# Designing a minibinder for a Deinococcus universal stress protein

The target is a nucleotide-binding universal stress UspA family protein from Deinococcus.

Target sequence: MFRQVLVPVDFGVCSVRAVHHACDLVRAIGGSLTLLHVLEDVEDTSPDGEAARRAESRLRTLAGRSRRPAHVVVEPGHGRPVAQVILAVAARLRAELLVLGPHGQADPDSRQLGRVTRDLLLEARLPVQVVPGRWPLPGPPGARWRMLAGEG

Starting binder: RKLYPVSYIFPGGNKKVLEEMEKAEEEFEKLLEKLDDEEAEKKIKTYEVTDDNGNKWNIILFVKDGLLFVIAYPVDKLTDQYKEYLKYIQ

Predicted structure:
Amino acid sequence: MFRQVLVPVDFGVCSVRAVHHACDLVRAIGGSLTLLHVLEDVEDTSPDGEAARRAESRLRTLAGRSRRPAHVVVEPGHGRPVAQVILAVAARLRAELLVLGPHGQADPDSRQLGRVTRDLLLEARLPVQVVPGRWPLPGPPGARWRMLAGEG
Amino acid sequence: RKLYPVSYIFPGGNKKVLEEMEKAEEEFEKLLEKLDDEEAEKKIKTYEVTDDNGNKWNIILFVKDGLLFVIAYPVDKLTDQYKEYLKYIQ
């Protein structure tokens, strides 16, 4: 049982499919799930600001599609590299697995891994799974599929 | 030429092992070029790699459900939890 599985989310299709995989994983072998969004390139990164509230709402919508409870975290970047913020949160939560997509929203057609994903593979001190953008979704709507299918 | 989407599973933080995983992936993809999907899903390759500190690692490559899995794990630090995880993936 992984006590804490962490999934960084930038709301791109790759990260949404990573969430789907992590939900299936926690259902199959047990554990808890945390979805993380890093606030960057916004005017107001305060926890009570509009950007933070919008991000939290989007994370809760994505988490609400799961039958298992998932925690949500919105973390301000404060100009730090995104991978560094992710690792700091992973350490704080004592995460035991990172589940990532291969790309962020910025470069969806690259054959190379995105910068954040590559940095995490090099710097993380915990297991990392990179889930491809074509990870299969389970069967028809009306069950776990609709709860896990996010905005792509 | 067919390319499978790749899932990496790796404990992190070992540049030498990551480089060996990338090399193994490239070599395995060359083998897969000659195979249809049904034949590809029967192929498995396993390597033992020693990192710069003398620690031993296994690298396993296989295709399942249209995905290429590239998995590296340390030989002597495999927890029961991680073993269950690897069974779930395979």

Every structure and outcome here is a computer prediction, not a laboratory measurement.

## The binder's helices

Problem: In the binder's third helix, Q81 touches target M1, F2 and E96, Y88 rests on target L25, A28 and I29, and I89 grazes the target. Is Q81K with Y88L and I89L an upgrade over the starting design?

Solution: No, it is predicted to be a sideways move, and the start remains the current lead. K81 forms a salt bridge with target E96, while L88 only brushes target I29. Gain and loss may cancel.

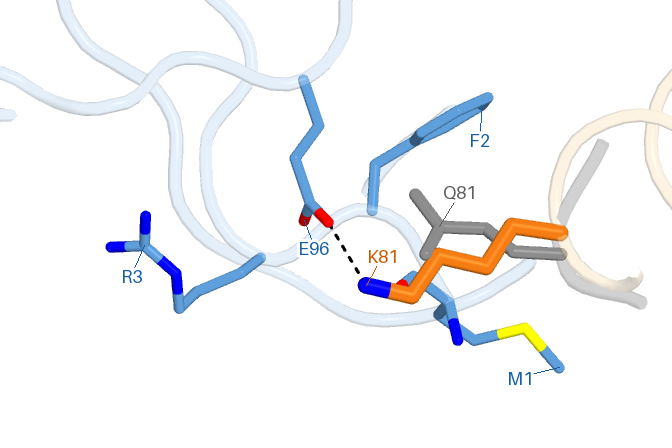
Q81K near target M1, F2 and E96, with the old side chain gray, the new one orange and target residues blue. Dashes in these pictures mark polar contacts in a single prediction; the discussion ignores those that don't recur across predictions.

Problem: Binder L18, in the first helix, lies against target L121 and L122, L67 against target P132 and W135, and D65 just reaches target P136. How do L18T, D65E and L67M change binding?

Solution: They severely erode predicted binding and are dropped. No reliable pose emerges. Small, polar threonine may cover the target's leucines poorly, but any of the mutations could contribute.

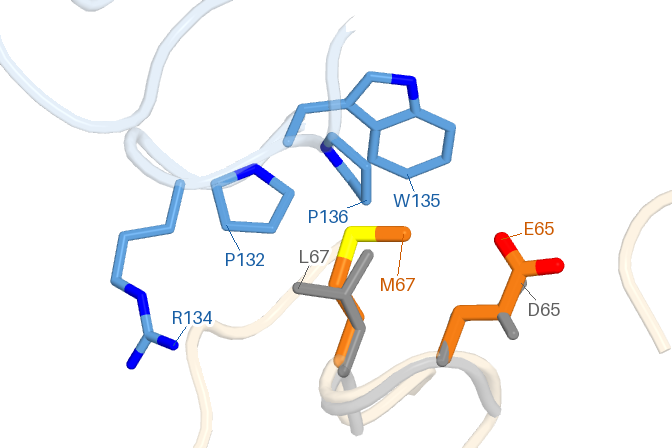
L67M and D65E, laid onto the earlier pose, near target P132, W135 and P136.

Problem: Binder L18 and Q81 sit as before, and first-helix E29 has no lasting contact. After L18F, E29D and Q81K, does the binder bind more or less avidly?

Solution: More avidly, the prediction says, and this variant becomes the current lead. F18 reaches target L113 as well as L121 and L122. Binder D29 and E25 form salt bridges with target R111, and K81 with target E96. Broader hydrophobic cover and complementary charges probably share the credit.

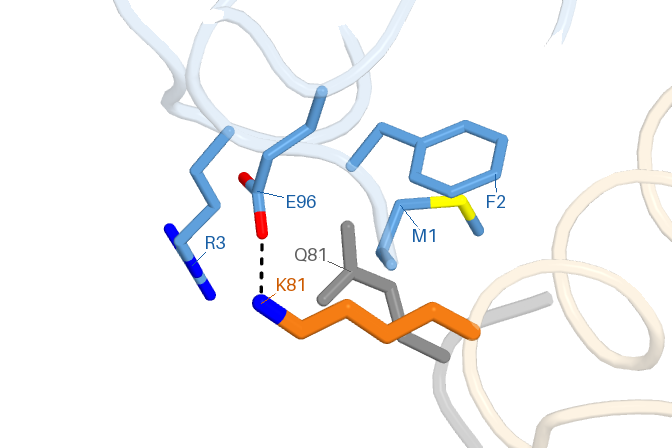
Q81K beside target M1, F2 and E96.

## The first strand and its neighbors

Problem: Binder P5 and L67 lie against the target's P132 to P136 loop, while first-strand S7 hydrogen-bonds to target Q129 and the V130 backbone. Does P5G with S7A and L67Y bind more tightly or more loosely than the current lead?

Solution: More loosely, as modelled, so it is set aside. Y67 hydrogen-bonds to the backbone of target R134 and W135, but the pose shifts, and G5 and A7 make only glancing contact. Losing the serine hydroxyl and the rigid proline may outweigh that gain.

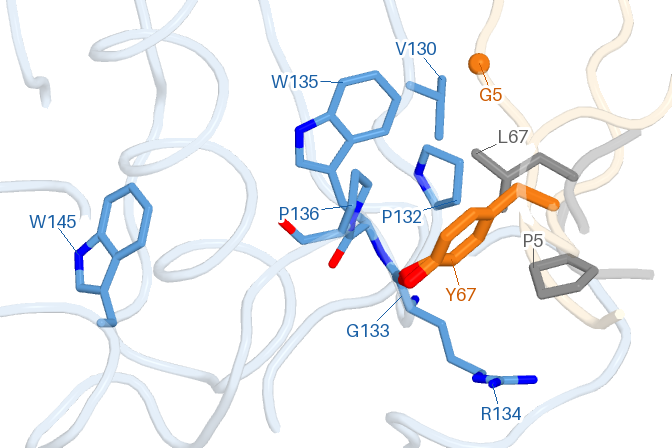
L67Y and P5G near target P132, R134 and W135.

Problem: Binder F10 pairs its backbone with target V128 and covers target L121, loop residue G13 bonds to the target A124 backbone, and F18 spans the target's leucines. Is F10R with G13Q and F18L an upgrade?

Solution: No, it is a steep predicted downgrade, with no trustworthy pose, and is discarded. The starting design docks with L18, so suspicion falls on placing a charge against hydrophobic side chains or replacing a flexible loop glycine.

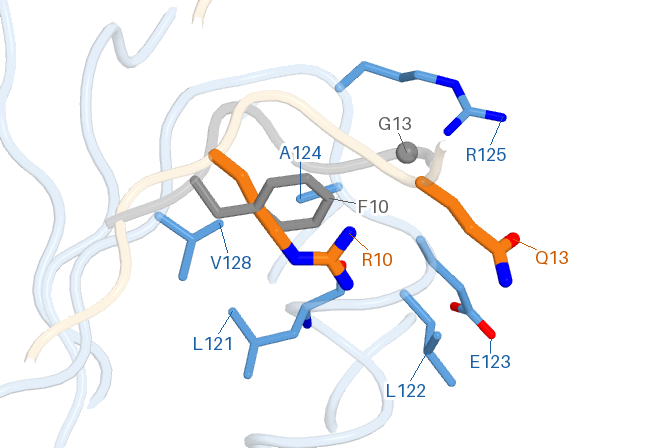
F10R and G13Q near target L121, A124 and V128.

Problem: Binder L3 leans on target R111, I9 on target Q129, and K64 has no stable contact. What do L3E, I9V and K64S do to binding?

Solution: They erode predicted binding, and the current lead stays. V9 still meets target Q129 and S64 stays clear, but E3 hardly reaches target R111. Packing against that arginine may be worth more here than an opposite charge.

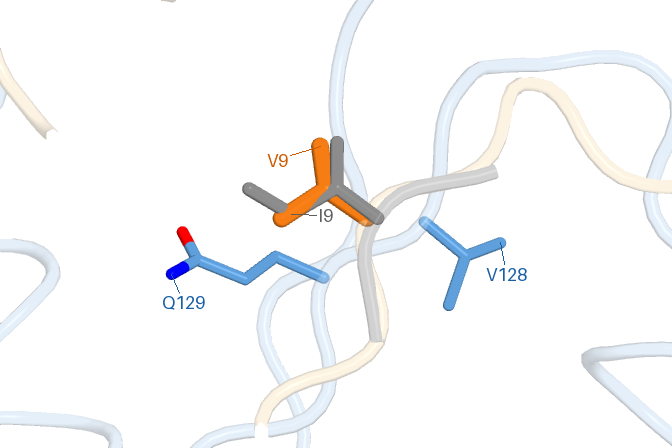
I9V beside target V128 and Q129.

## The third helix and the strand pairing

Problem: Binder K81 forms its salt bridge with target E96, E84 hydrogen-bonds to the target M1 backbone, and I89 skims target H21 and Q129. After K81F, E84S and I89M, is binding more or less avid?

Solution: Far less avid in the prediction, so none is kept. F81 moves to target L97 and P127, S84 only brushes target I29, and M89 makes no lasting contact. Losing the polar links to target E96 and M1 is a plausible cause.

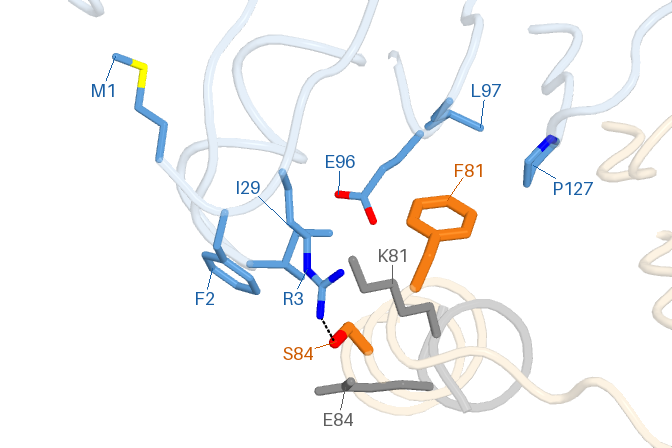
K81F and E84S near target M1, I29, E96, L97 and P127.

Problem: Binder S7 hydrogen-bonds to target Q129 and V130, fourth-strand F69 rests on target W135, and I89 is peripheral. Would you expect S7D, F69Y and I89L to tighten or loosen binding?

Solution: They are predicted to loosen it greatly and are dropped. D7 touches target P132 but loses serine's hydrogen bonds, Y69 leaves target W135, and L89 stays marginal. Aspartate cannot donate a hydrogen bond to a backbone carbonyl, which may explain much of the loss.

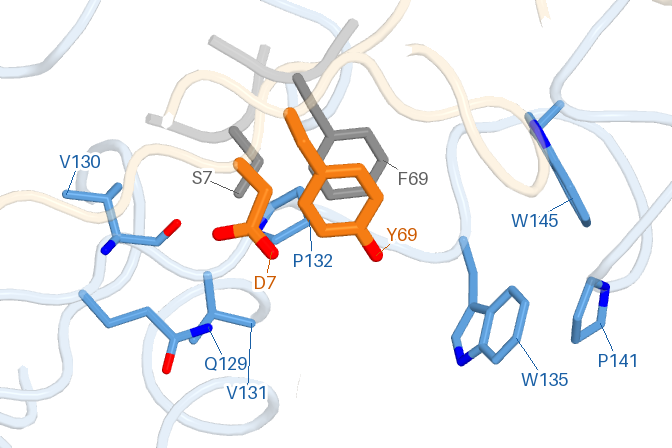
S7D and F69Y near target Q129, V130, P132 and W135.

Problem: Binder F10 covers target L121, Y88 covers target L25 and A28, and I89 lies at the rim. Is F10L with Y88M and I89L an upgrade?

Solution: No, it is a computed downgrade, and the current lead holds. L10 keeps its backbone pairing but loses target L121, M88 shifts to target I29, and L89 is out of steady contact. Thinner hydrophobic packing may contribute, though no single mutation can be blamed.

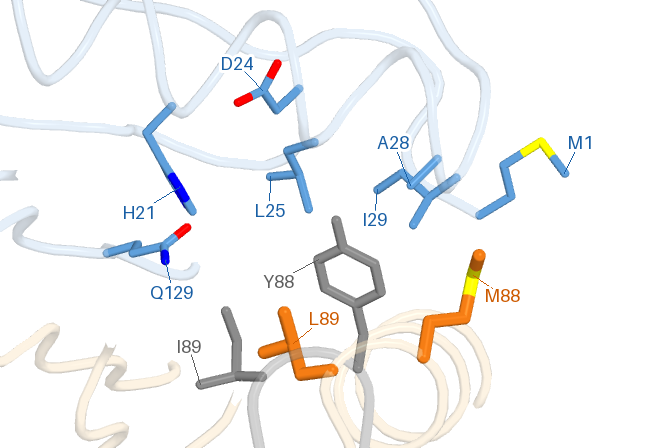
Y88M and I89L near target H21, L25, A28 and I29.

Problem: Binder loop residue G12 skims target L121, A124 and L126, while E25 and K81 form salt bridges with target R111 and E96, respectively. How do G12L, E25D and K81Y change binding?

Solution: They sharply erode predicted binding and are not retained. The pose shifts, both salt bridges vanish, and L12 and Y81 make only light contact. Binder Y82 and Y85 also lose packing. Like K81F, this suggests that an aromatic ring substitutes poorly for the lysine, although leucine may also strain the loop.

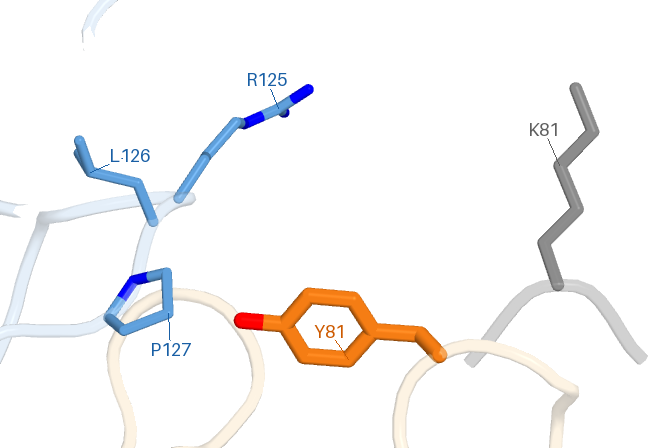
K81Y near target R125, L126 and P127, with the old binder laid onto the new pose.

## The first and fourth strands

Problem: Binder F10 sits on target L121, and F69 on target W135. After F10M and F69Y, does the binder bind more or less avidly?

Solution: Apparently neither; predicted binding looks unchanged, as does the current lead. M10 preserves both the packing and the backbone pairing, while Y69 only grazes target W135. Since F69Y is tolerated here, S7D looks the likelier cause of the earlier loss.

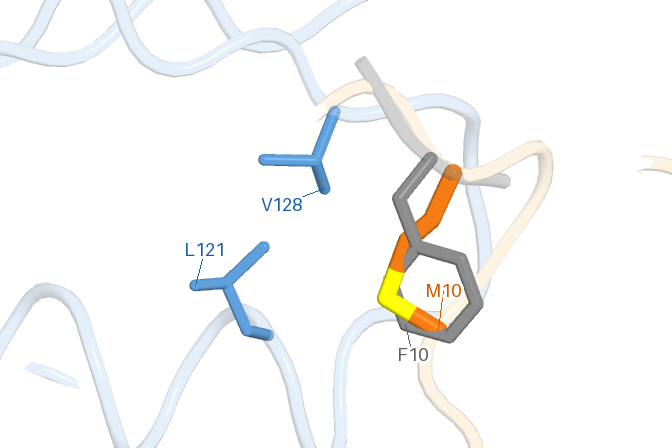
F10M beside target L121 and V128.

Problem: Binder F10 again contacts target L121 and V128, and L67 lies against target W135 and P136. Does F10I with L67I bind more tightly or more loosely?

Solution: More tightly, by prediction, and it becomes the current lead. I67 adds target P132. I10 keeps the backbone pairing but, like L10, loses target L121, so those contacts do not explain the difference. Beta-branched isoleucine favors strands and may steady both positions.

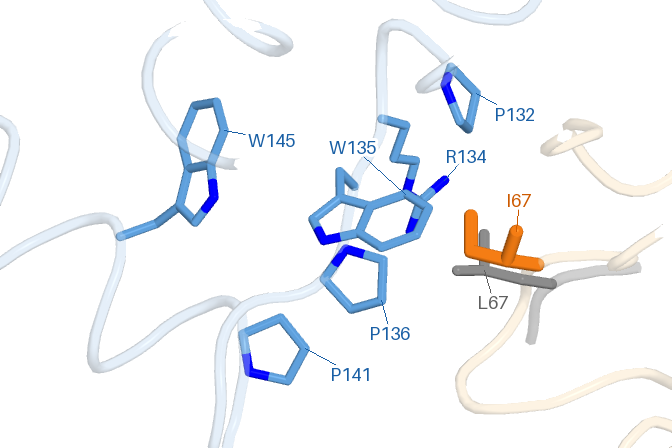
L67I near target P132, W135 and P136.

Problem: Binder E22 forms a salt bridge with target R118, and I67 fits against target P132, W135 and P136. Y85 nestles among target F2, L25 and L97 and hydrogen-bonds to target Q129. Is E22W with I67Y and Y85S an upgrade?

Solution: No, it is a large predicted downgrade and is discarded. No dependable pose remains. Serine probably leaves a hollow where tyrosine sat, but the lost charge and the bulkier residue 67 could also matter.

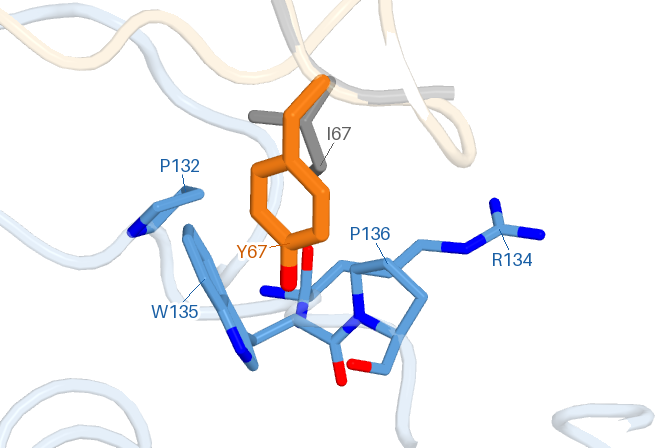
I67Y, laid onto the earlier pose, near target P132, W135 and P136.

## Around target R111 and P127

Problem: Binder D29 pairs with target R111, and third-helix Y82 rests on target P127. What do D29E and Y82E do to binding?

Solution: They greatly erode predicted binding, so the current lead stands. E82 still touches target P127, but binder residues 3, 6, 25 and 29 all lose hold of target R111. The shorter aspartate may position that arginine better, and E82 brings a charge to a nonpolar contact.

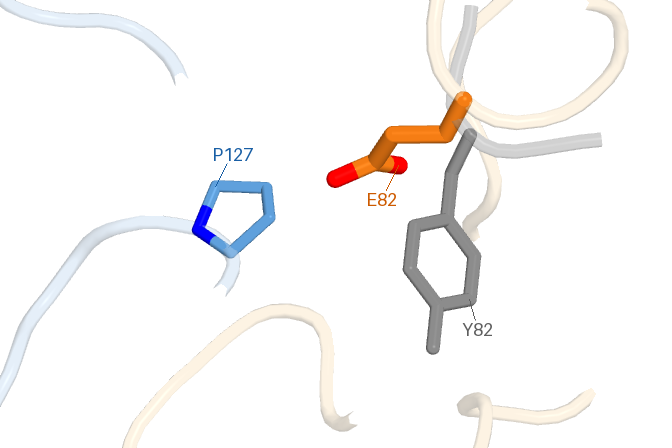
Y82E beside target P127.

Problem: First-strand binder P11 skims target L126 and P127, E25 forms a salt bridge with target R111, and T46 has no lasting contact. After P11F, E25Q and T46I, is binding more or less avid?

Solution: More avid, the model suggests, and all three are kept. F11 settles on target P127, while binder Y82 gains target F2 and E84 gains target I29. Q25 only brushes target R111, and I46 stays clear. Added packing plausibly outweighs the lost salt bridge.

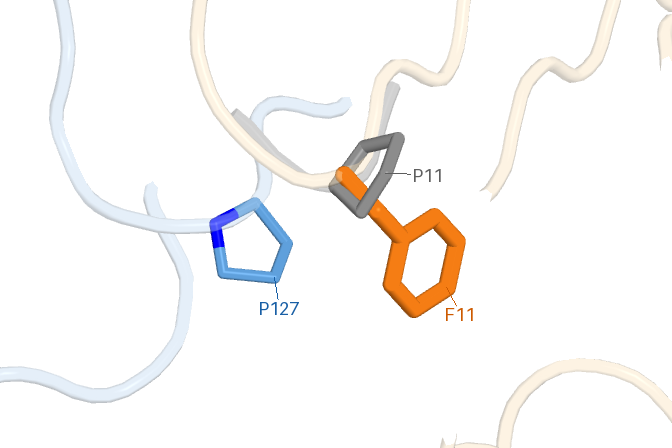
P11F beside target P127.

## What the target wants

The best design carries F10I, P11F, L18F, E25Q, E29D, T46I, L67I and Q81K. It is predicted to bind far better than the start, with a confidently modelled interface.

Final binder: RKLYPVSYIIFGGNKKVFEEMEKAQEEFDKLLEKLDDEEAEKKIKIYEVTDDNGNKWNIILFVKDGILFVIAYPVDKLTDKYKEYLKYIQ

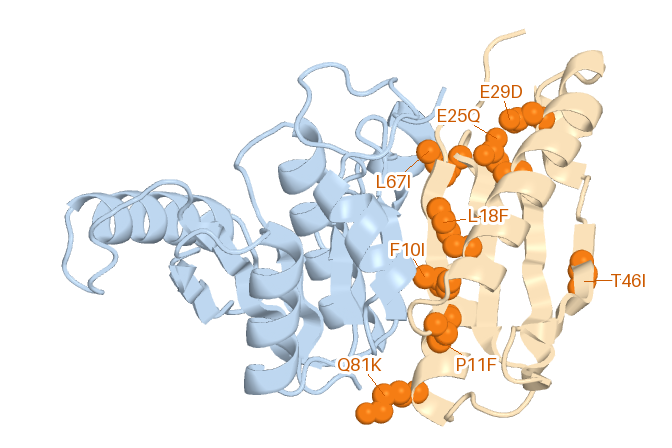
The final complex, with the target pale blue, the binder pale orange and side chains that differ from the start as orange spheres.

The predictions favor a binder strand that pairs with target V128 and V130 through the backbones of residues 10 and 8. Along it, they favor serine at 7 for hydrogen bonding, a hydrophobic residue such as isoleucine at 10, and phenylalanine at 11 against target P127.

Around that strand, the favored binder covers nonpolar patches: F18 on target L113, L121 and L122, I67 on target P132, W135 and P136, and Y82 and Y85 near target F2. Its charges complement the target's, with D29 facing R111, E22 facing R118 and K81 facing E96. The salt bridge from binder position 25 appears dispensable.

The predictions disfavor variants with charges at binder positions 7, 10 or 82, aromatics at 67 or 81, larger residues at G12 or G13, or small polar residues at 18 or 85. Because the mutations come in groups, each of these preferences remains an inference.